Client: Which surface does this 67-residue minibinder cover on the copper resistance protein NlpE from Polaribacter?

Target: MKSILKILVVVCMFFLSCKSNEAIDVTGIYTGEFPCGDCAGIEQKMTLNADSTFVLERVYKGKGDGNVFKESGKYLVVEGKLVLDIKTSPFKYKIGENFIELLDIDGNIIKSDLNYKLIKQN

Starting binder: QKITRAFYRRFYRRFRKAYRKFKDPYARRQIRGAIRLLKRYARKGLSQRAFIKALARRYGIEFSPEQ

Structure prediction before any mutation:
Amino acid sequence: MKSILKILVVVCMFFLSCKSNEAIDVTGIYTGEFPCGDCAGIEQKMTLNADSTFVLERVYKGKGDGNVFKESGKYLVVEGKLVLDIKTSPFKYKIGENFIELLDIDGNIIKSDLNYKLIKQN
Amino acid sequence: QKITRAFYRRFYRRFRKAYRKFKDPYARRQIRGAIRLLKRYARKGLSQRAFIKALARRYGIEFSPEQ
């Protein structure tokens, strides 16, 4: 009984130590302009909150005349990547020091001359 | 609702315009994929909603929302 308890305590401490290392703090406001197929560009503002919610705002330049299109939900950090928990459009981002960068559907860096980075504000 | 001729022509025109706009190889590949997806869904008589959902999962070039 005593030996089993010591083993369980050690295993728990091991998992807690591995789990809660110095993860990048992703909370903040990130902005940038993404490519638009039928407009001049998409101004984007991603707000990542401490309660694991996000708000993504889009302005389609040259279309919609300044209207802001909002999408919101929960986010996860999975294997060092930011994942938006949206059933129809599960976007994934690389987490950088002062940016997030949109990844392709397979979770790989988009090799392109176009901009897919949102830059952390402040 | 199934993909109508009007729906098809509207999306095809948008994709063709985007293809002429972008010279980036990644962007052009994604737009070609979107055109192939549109053609396949139209041929199979699938729904507009199913096409939009499938397009959202495959594209790296976004389009403005339709009115």
């Amino acid at each position: 009984m005593k030996s089993i308890l010591k083993i369980l305590v050690v295993v728990c401490m091991f998992f807690l130590s591995c789990k809660s290392n110095e993860a990048i703090d992703v909370t903040g406001i990130y902005t940038g302009e993404f490519p638009c197929g039928d407009c001049a560009g998409i101004e984007q503002k991603m707000t990542l909150n401490a309660d694991s919610t996000f708000v993504l705002e889009r302005v389609y330049k040259g279309k919609g005349d300044g209207n802001v299109f909002k999408e919101s939900g929960k986010y996860l950090v999975v294997e060092g990547k930011l994942v938006l928990d949206i059933k129809t459009s599960p976007f994934k981002y690389k987490i950088g020091e002062n940016f997030i960068e949109l990844l392709d559907i397979d979770g790989n860096i988009i090799k392109s001359d176009l901009n897919y980075k949102l830059i952390k504000q402040n | 609702q199934k993909i109508t001729r009007a729906f098809y022509r509207r999306f095809y025109r948008r994709f063709r315009k985007a293809y002429r706009k972008f010279k980036d190889p990644y962007a052009r590949r994604q737009i070609r994929g979107a055109i192939r997806l549109l053609k396949r869904y139209a041929r199979k008589g699938l729904s507009q909603r199913a096409f939009i959902k499938a397009l959202a999962r495959r594209y790296g070039i976004e389009f403005s929302p339709e009115q």

Consultant: It covers the target's loop from P35 to C39, neighbouring strands bearing R58 and Y60, and a second loop around L114. Every structure and outcome here is computed, not measured. Each round is compared with the reference, the best design so far.

Client: Does E62H give the binder better predicted affinity than the starting design has?

Consultant: No, far poorer predicted affinity. This loop residue keeps its backbone hydrogen bond to target G37 and its packing on I42, but loses a salt bridge to R58. In this pose, that charge pair seems important.

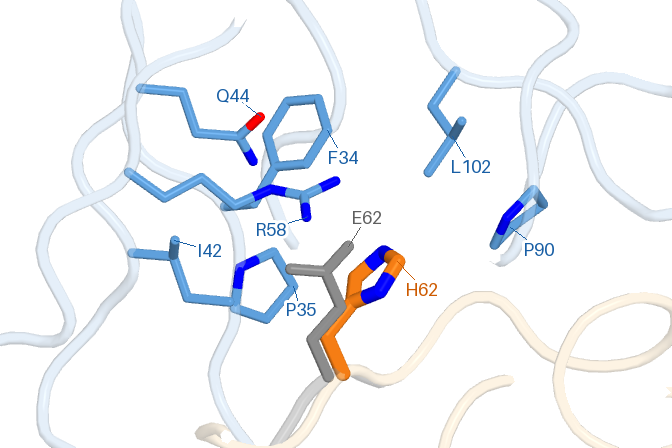
E62H near target I42 and R58, with the old side chain gray, the new one orange and target residues blue. Only one of the repeated predictions is pictured each time, with dashes for its possible hydrogen bonds; the text goes by what most predictions agree on, which may be fewer bonds.

Client: Would A54K be expected to raise or lower binding?

Consultant: Neither, most likely. Neither side chain at this helix 3 position makes steady contact with the target, and the reference stays.

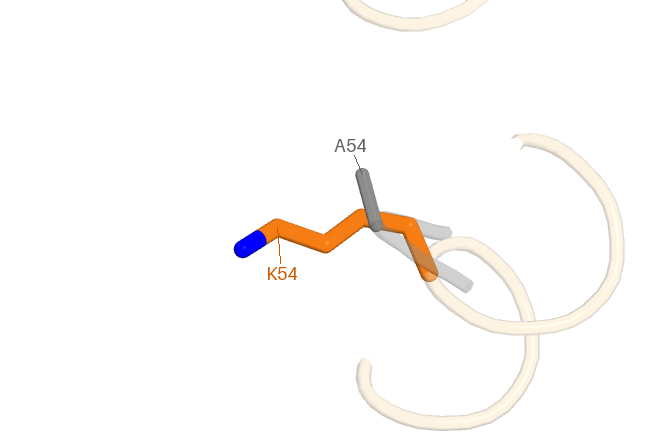
A54K, with no target residue close enough to draw.

Client: What are D24S, G60P and P65K together likely to do to binding?

Consultant: Likely diminish it greatly, and no reliable pose emerges. In the reference, these loop residues all touch the target: D24 hydrogen-bonds to S112 and D113, the G60 backbone bonds to Y116, and P65 rests on Y60 and F69. The blame cannot be divided.

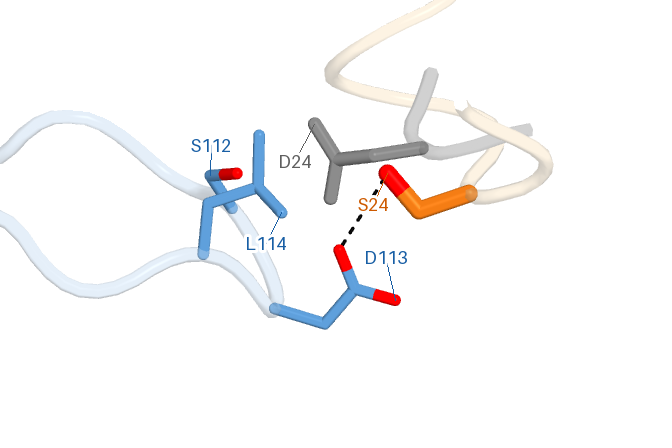
D24S beside target S112, D113 and L114.

Client: Is combining A54E, R57K and F63M likely to be harmful?

Consultant: Yes, likely very harmful, with the binder's placement uncertain. In helix 3, A54 has no steady contact and R57 only grazes target T88. The loop residue F63 lies against target G37 and D38, making its replacement the natural suspect, though it isn't isolated.

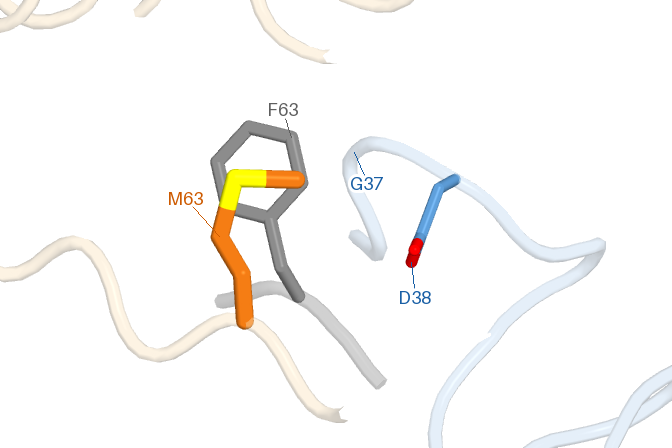
F63M laid onto the earlier pose, by target G37 and D38.

Client: Does A18L improve predicted affinity?

Consultant: No, predicted affinity is far poorer, and the model finds no convincing pose. A18 in helix 1 sits against target G37. Glycine lets a helix approach closely, and leucine probably doesn't fit the gap.

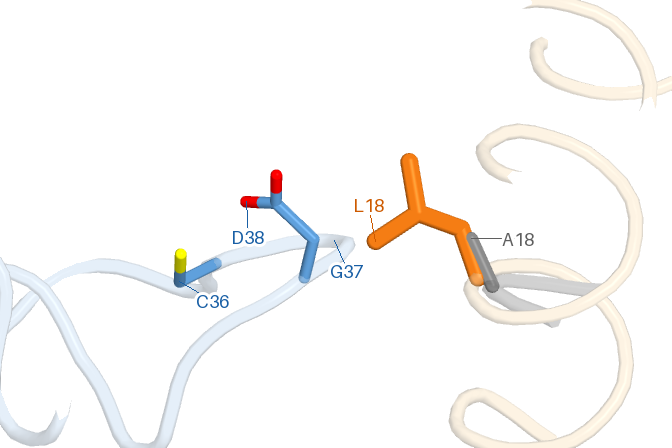
A18L laid onto the earlier pose, by target C36, G37 and D38.

Client: Would F63H be expected to raise or lower binding?

Consultant: Lower it sharply, most likely, again without a dependable pose. The binder's phenylalanine covers target G37 and D38, and a smaller, more polar ring appears to be a poor substitute.

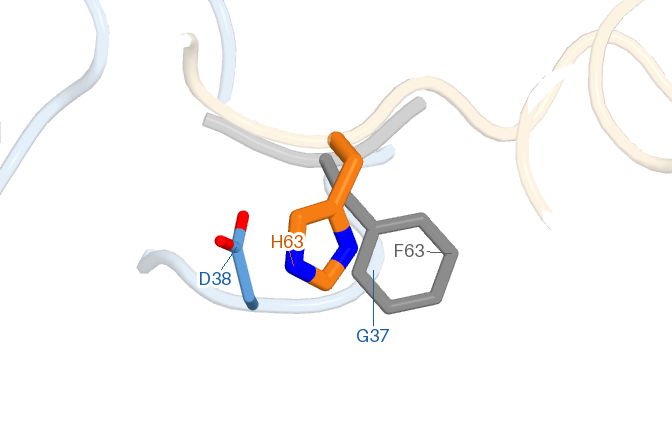
F63H beside target G37 and D38.

Client: What are R20K, A27M and I61H likely to do?

Consultant: Likely enhance binding, so this becomes the reference. The pose shifts. Where binder I61 touched target P35, H61 packs on F34, F91 and L102 and hydrogen-bonds to Q44 and Y93, a setting that suits a ring with polar nitrogens. In helix 2, A27 only brushed target L114, whereas M27 packs on it and P35. Position 20 makes no steady contact either way. Both sets of new contacts plausibly help, but neither is tested alone.

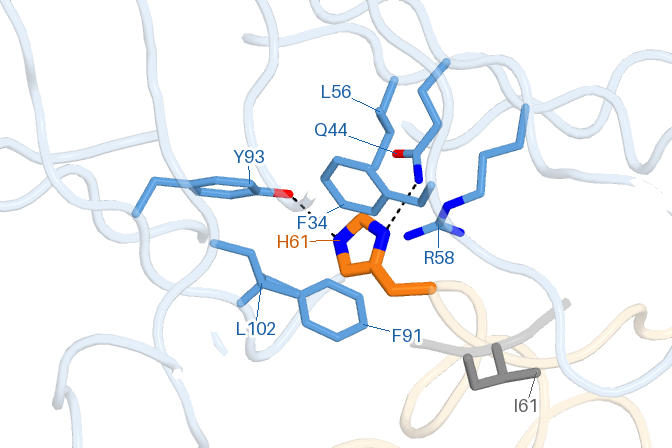
I61H with the old binder laid onto the new pose, among target F34, Q44, F91, Y93 and L102.

Client: Are D24S, G60I and F63N together likely to be harmful?

Consultant: Yes, likely severely, and no trustworthy pose remains. They disturb D24's hydrogen bond to target S112, the G60 backbone bond that now goes to target Y60, and F63's cover over target G37 and D38. Losing that ring fits the F63H result, though all three may contribute.

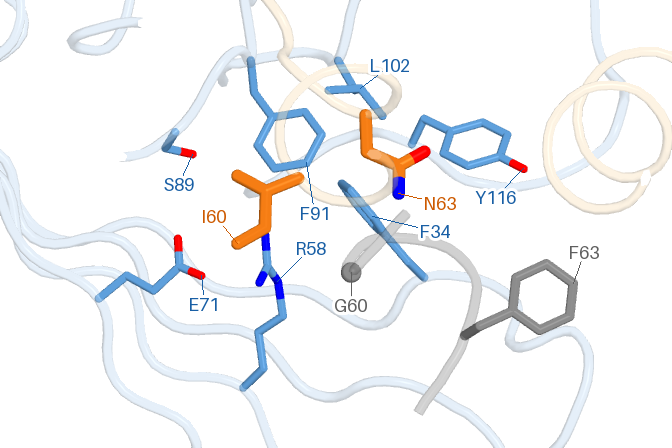
F63N and G60I laid onto the earlier pose, with target residues including R58, F91 and Y116.

Client: Does G60P alone give better predicted affinity?

Consultant: Yes, better predicted affinity, and it is carried forward. Proline keeps the backbone bond to target Y60 and adds packing on R58 and F91. It may also stiffen the binder's loop in a useful shape. Its earlier appearance involved other replacements and a different reference.

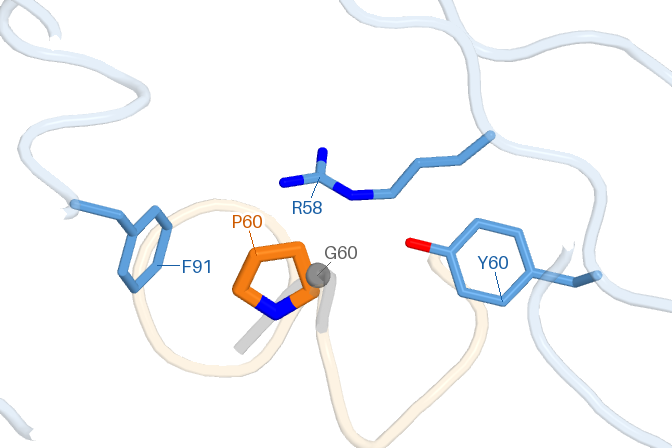
G60P beside target R58, Y60 and F91.

Client: Is K21R predicted to raise or lower binding?

Consultant: It would likely leave binding unchanged, so the reference stays. From helix 1, either positive side chain donates hydrogen bonds to the backbone of target C36 and C39.

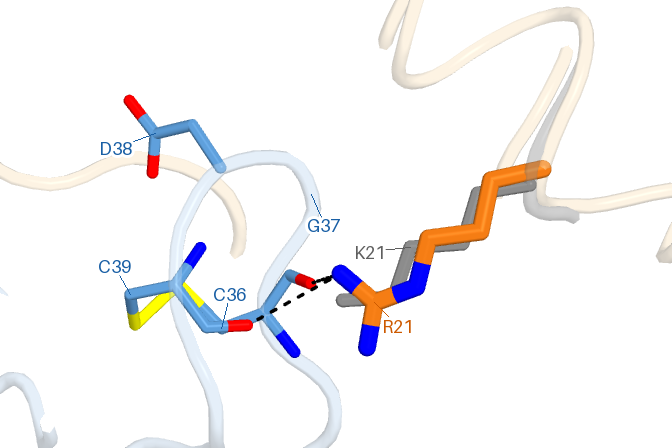
K21R beside target C36 through C39.

Client: What are Y26L, P60M and E62K likely to do?

Consultant: Likely weaken binding drastically, leaving the pose unresolved. The binder gives up Y26's ring on target I110 and Y116 and the proline on R58 and F91. It also reverses the charge at 62, whose backbone bonds to target G37. Any of these could matter.

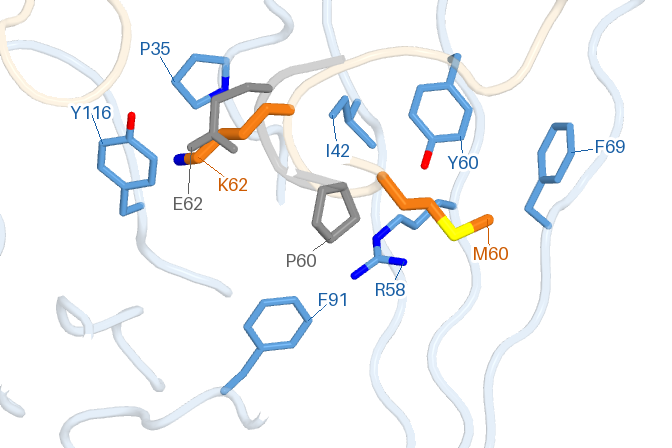
P60M and E62K, with target residues including R58, Y60, F91 and Y116.

Client: Is the set K21R, E62H and Q67N likely to be harmful?

Consultant: No, likely beneficial, and it becomes the reference. R21 keeps lysine's bonds, and binder position 67 has no steady contact before or after. H62 keeps the backbone bond to target G37 and adds packing on Y116, which may explain the gain, though it isn't isolated. Unlike in the first round, E62 in the shifted pose has no salt bridge to lose.

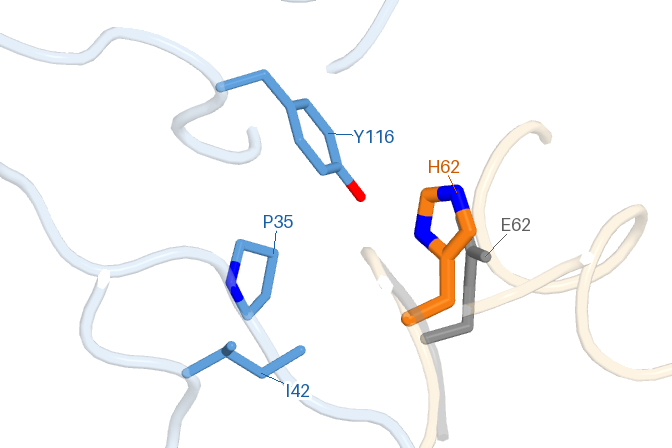
E62H near target P35, I42 and Y116.

Client: Do Y26I, F63L and P65V give better predicted affinity?

Consultant: No, much poorer predicted affinity, in a different pose. Binder position 26 leaves target I110 and Y116 for I42, R58, Y60 and F69, while L63 and V65 lose steady contact altogether. The original rings may together hold the binder's orientation.

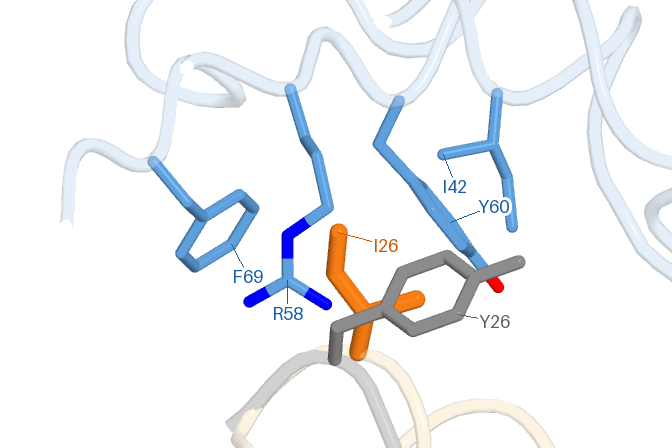
Y26I with the old binder laid onto the new pose, near target I42, R58, Y60 and F69.

Client: Would R14W, Y26E and R57K be expected to raise or lower binding?

Consultant: Lower it greatly, most likely. In helix 1, tryptophan gives up R14's salt bridge with target D38 and packs on K63 instead. E26 still touches target I110 and Y116, but puts a charge against largely nonpolar surface. K57 touches target T88 as arginine does. The first two are the likelier causes.

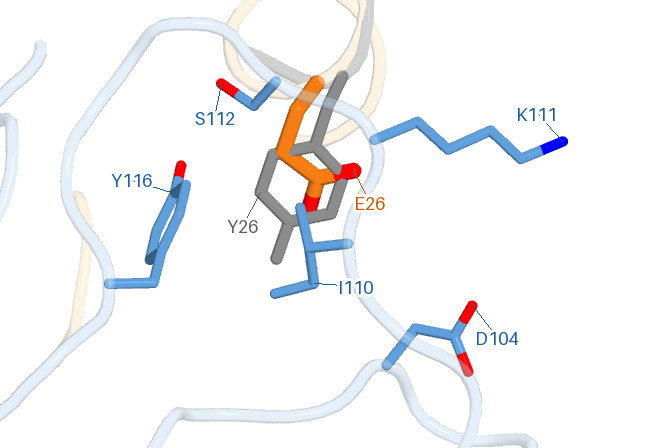
Y26E near target I110 and Y116.

Client: What's R14E likely to do?

Consultant: Likely diminish binding. The salt bridge with target D38 disappears, and glutamate hardly reaches D38 or K63. Binder F22 also slips off target G37. Pairing with D38 seems to outweigh arginine's unfavourable closeness to the positive K63.

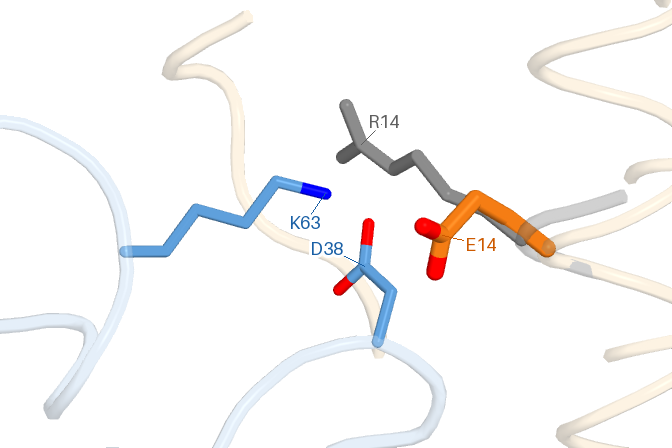
R14E near target D38 and K63.

Client: Is P60T likely to be harmful?

Consultant: Yes, likely harmful. Threonine retains proline's contacts and adds hydrogen bonds to target R58 and Y60, but binder H61 loses a bond it now makes to R58, and binder E66 leaves target G64. Proline's rigidity may be worth more than the extra bonds.

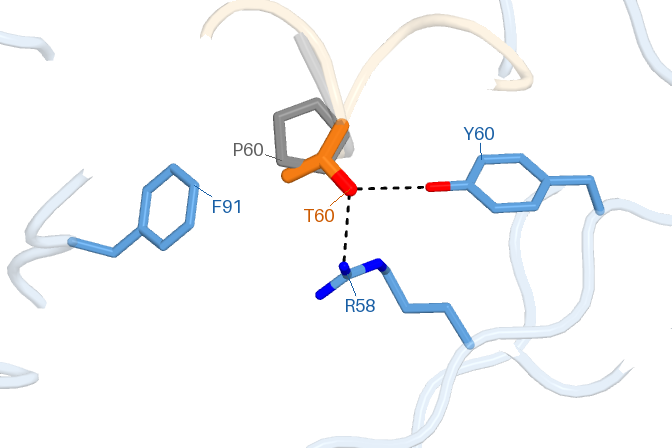
P60T beside target R58, Y60 and F91.

Client: Do R14K, D24N and P65F improve predicted affinity?

Consultant: No, predicted affinity is far poorer. K14 keeps the salt bridge with target D38, and F65 still lies on target Y60 and F69. N24 keeps its bond to target S112 but loses the one to D113's backbone, and H61's bond to target R58 goes too. These modest changes don't fully explain so large a drop.

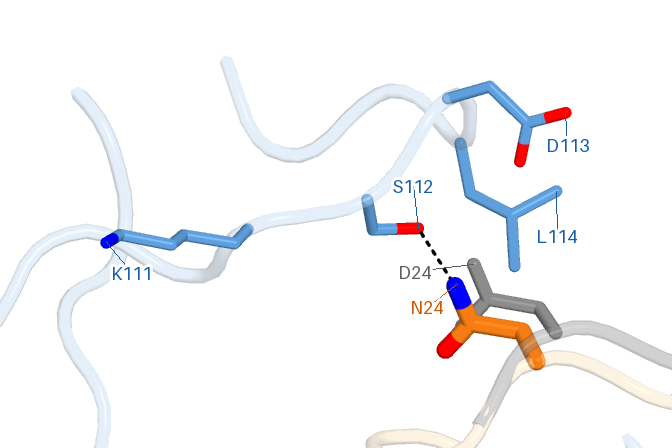
D24N near target S112, D113 and L114.

Client: Are R14K, F15L and S64R predicted to raise or lower binding?

Consultant: Lower it, most likely. K14 again pairs with target D38, which F15 only brushed and L15 doesn't steadily touch. R64 retains serine's backbone bond to D38 and packing on target Y60 and K63, but brings a positive charge near that lysine. Binder H61 loses its bond to target R58, and binder E66 leaves K63 and G64. No single cause stands out.

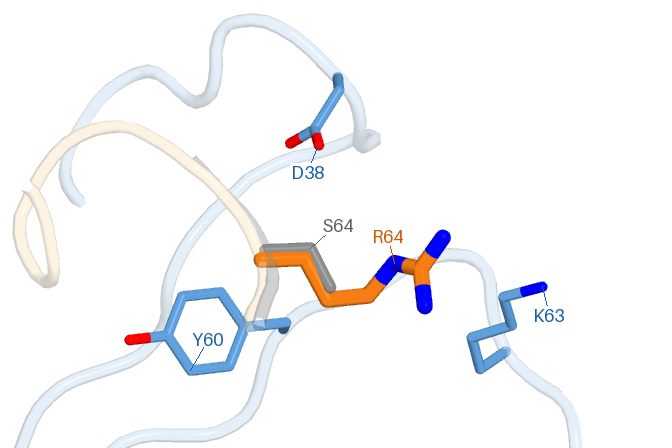
S64R near target D38, Y60 and K63.

Client: Which design is best overall?

Consultant: The one carrying R20K, K21R, A27M, G60P, I61H, E62H and Q67N. It is predicted to bind far better than the start, with a confidently modelled interface.

Final binder: QKITRAFYRRFYRRFRKAYKRFKDPYMRRQIRGAIRLLKRYARKGLSQRAFIKALARRYPHHFSPEN

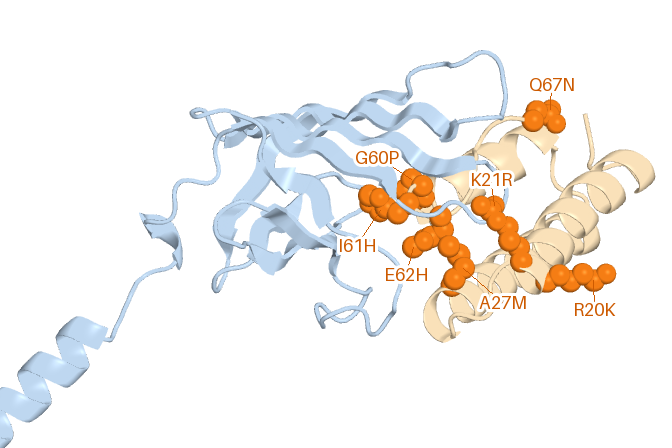
The final complex, with the target pale blue, the binder pale orange and side chains that differ from the start as orange spheres.

Client: So what does this target want from a binder?

Consultant: Around the target's P35 to C39 loop, the predictions favor a binder with arginine at 14 for D38, a small alanine at 18, lysine or arginine at 21, and phenylalanine at 63. Toward the target's L114 loop, the best design keeps F22, D24 and Y26 and adds M27, though none is tested alone.

On the strands, the predictions favor a rigid proline at binder position 60, followed by a histidine that both packs and hydrogen-bonds, with P65 retained against target Y60 and F69. Position 62 depends on the pose: glutamate when it reaches target R58, and apparently histidine when it lies by Y116.

They disfavor bulk at binder position 18, negative charge at 14, threonine in place of P60, and the loss of F63. Extra hydrogen bonds alone don't guarantee better predicted binding.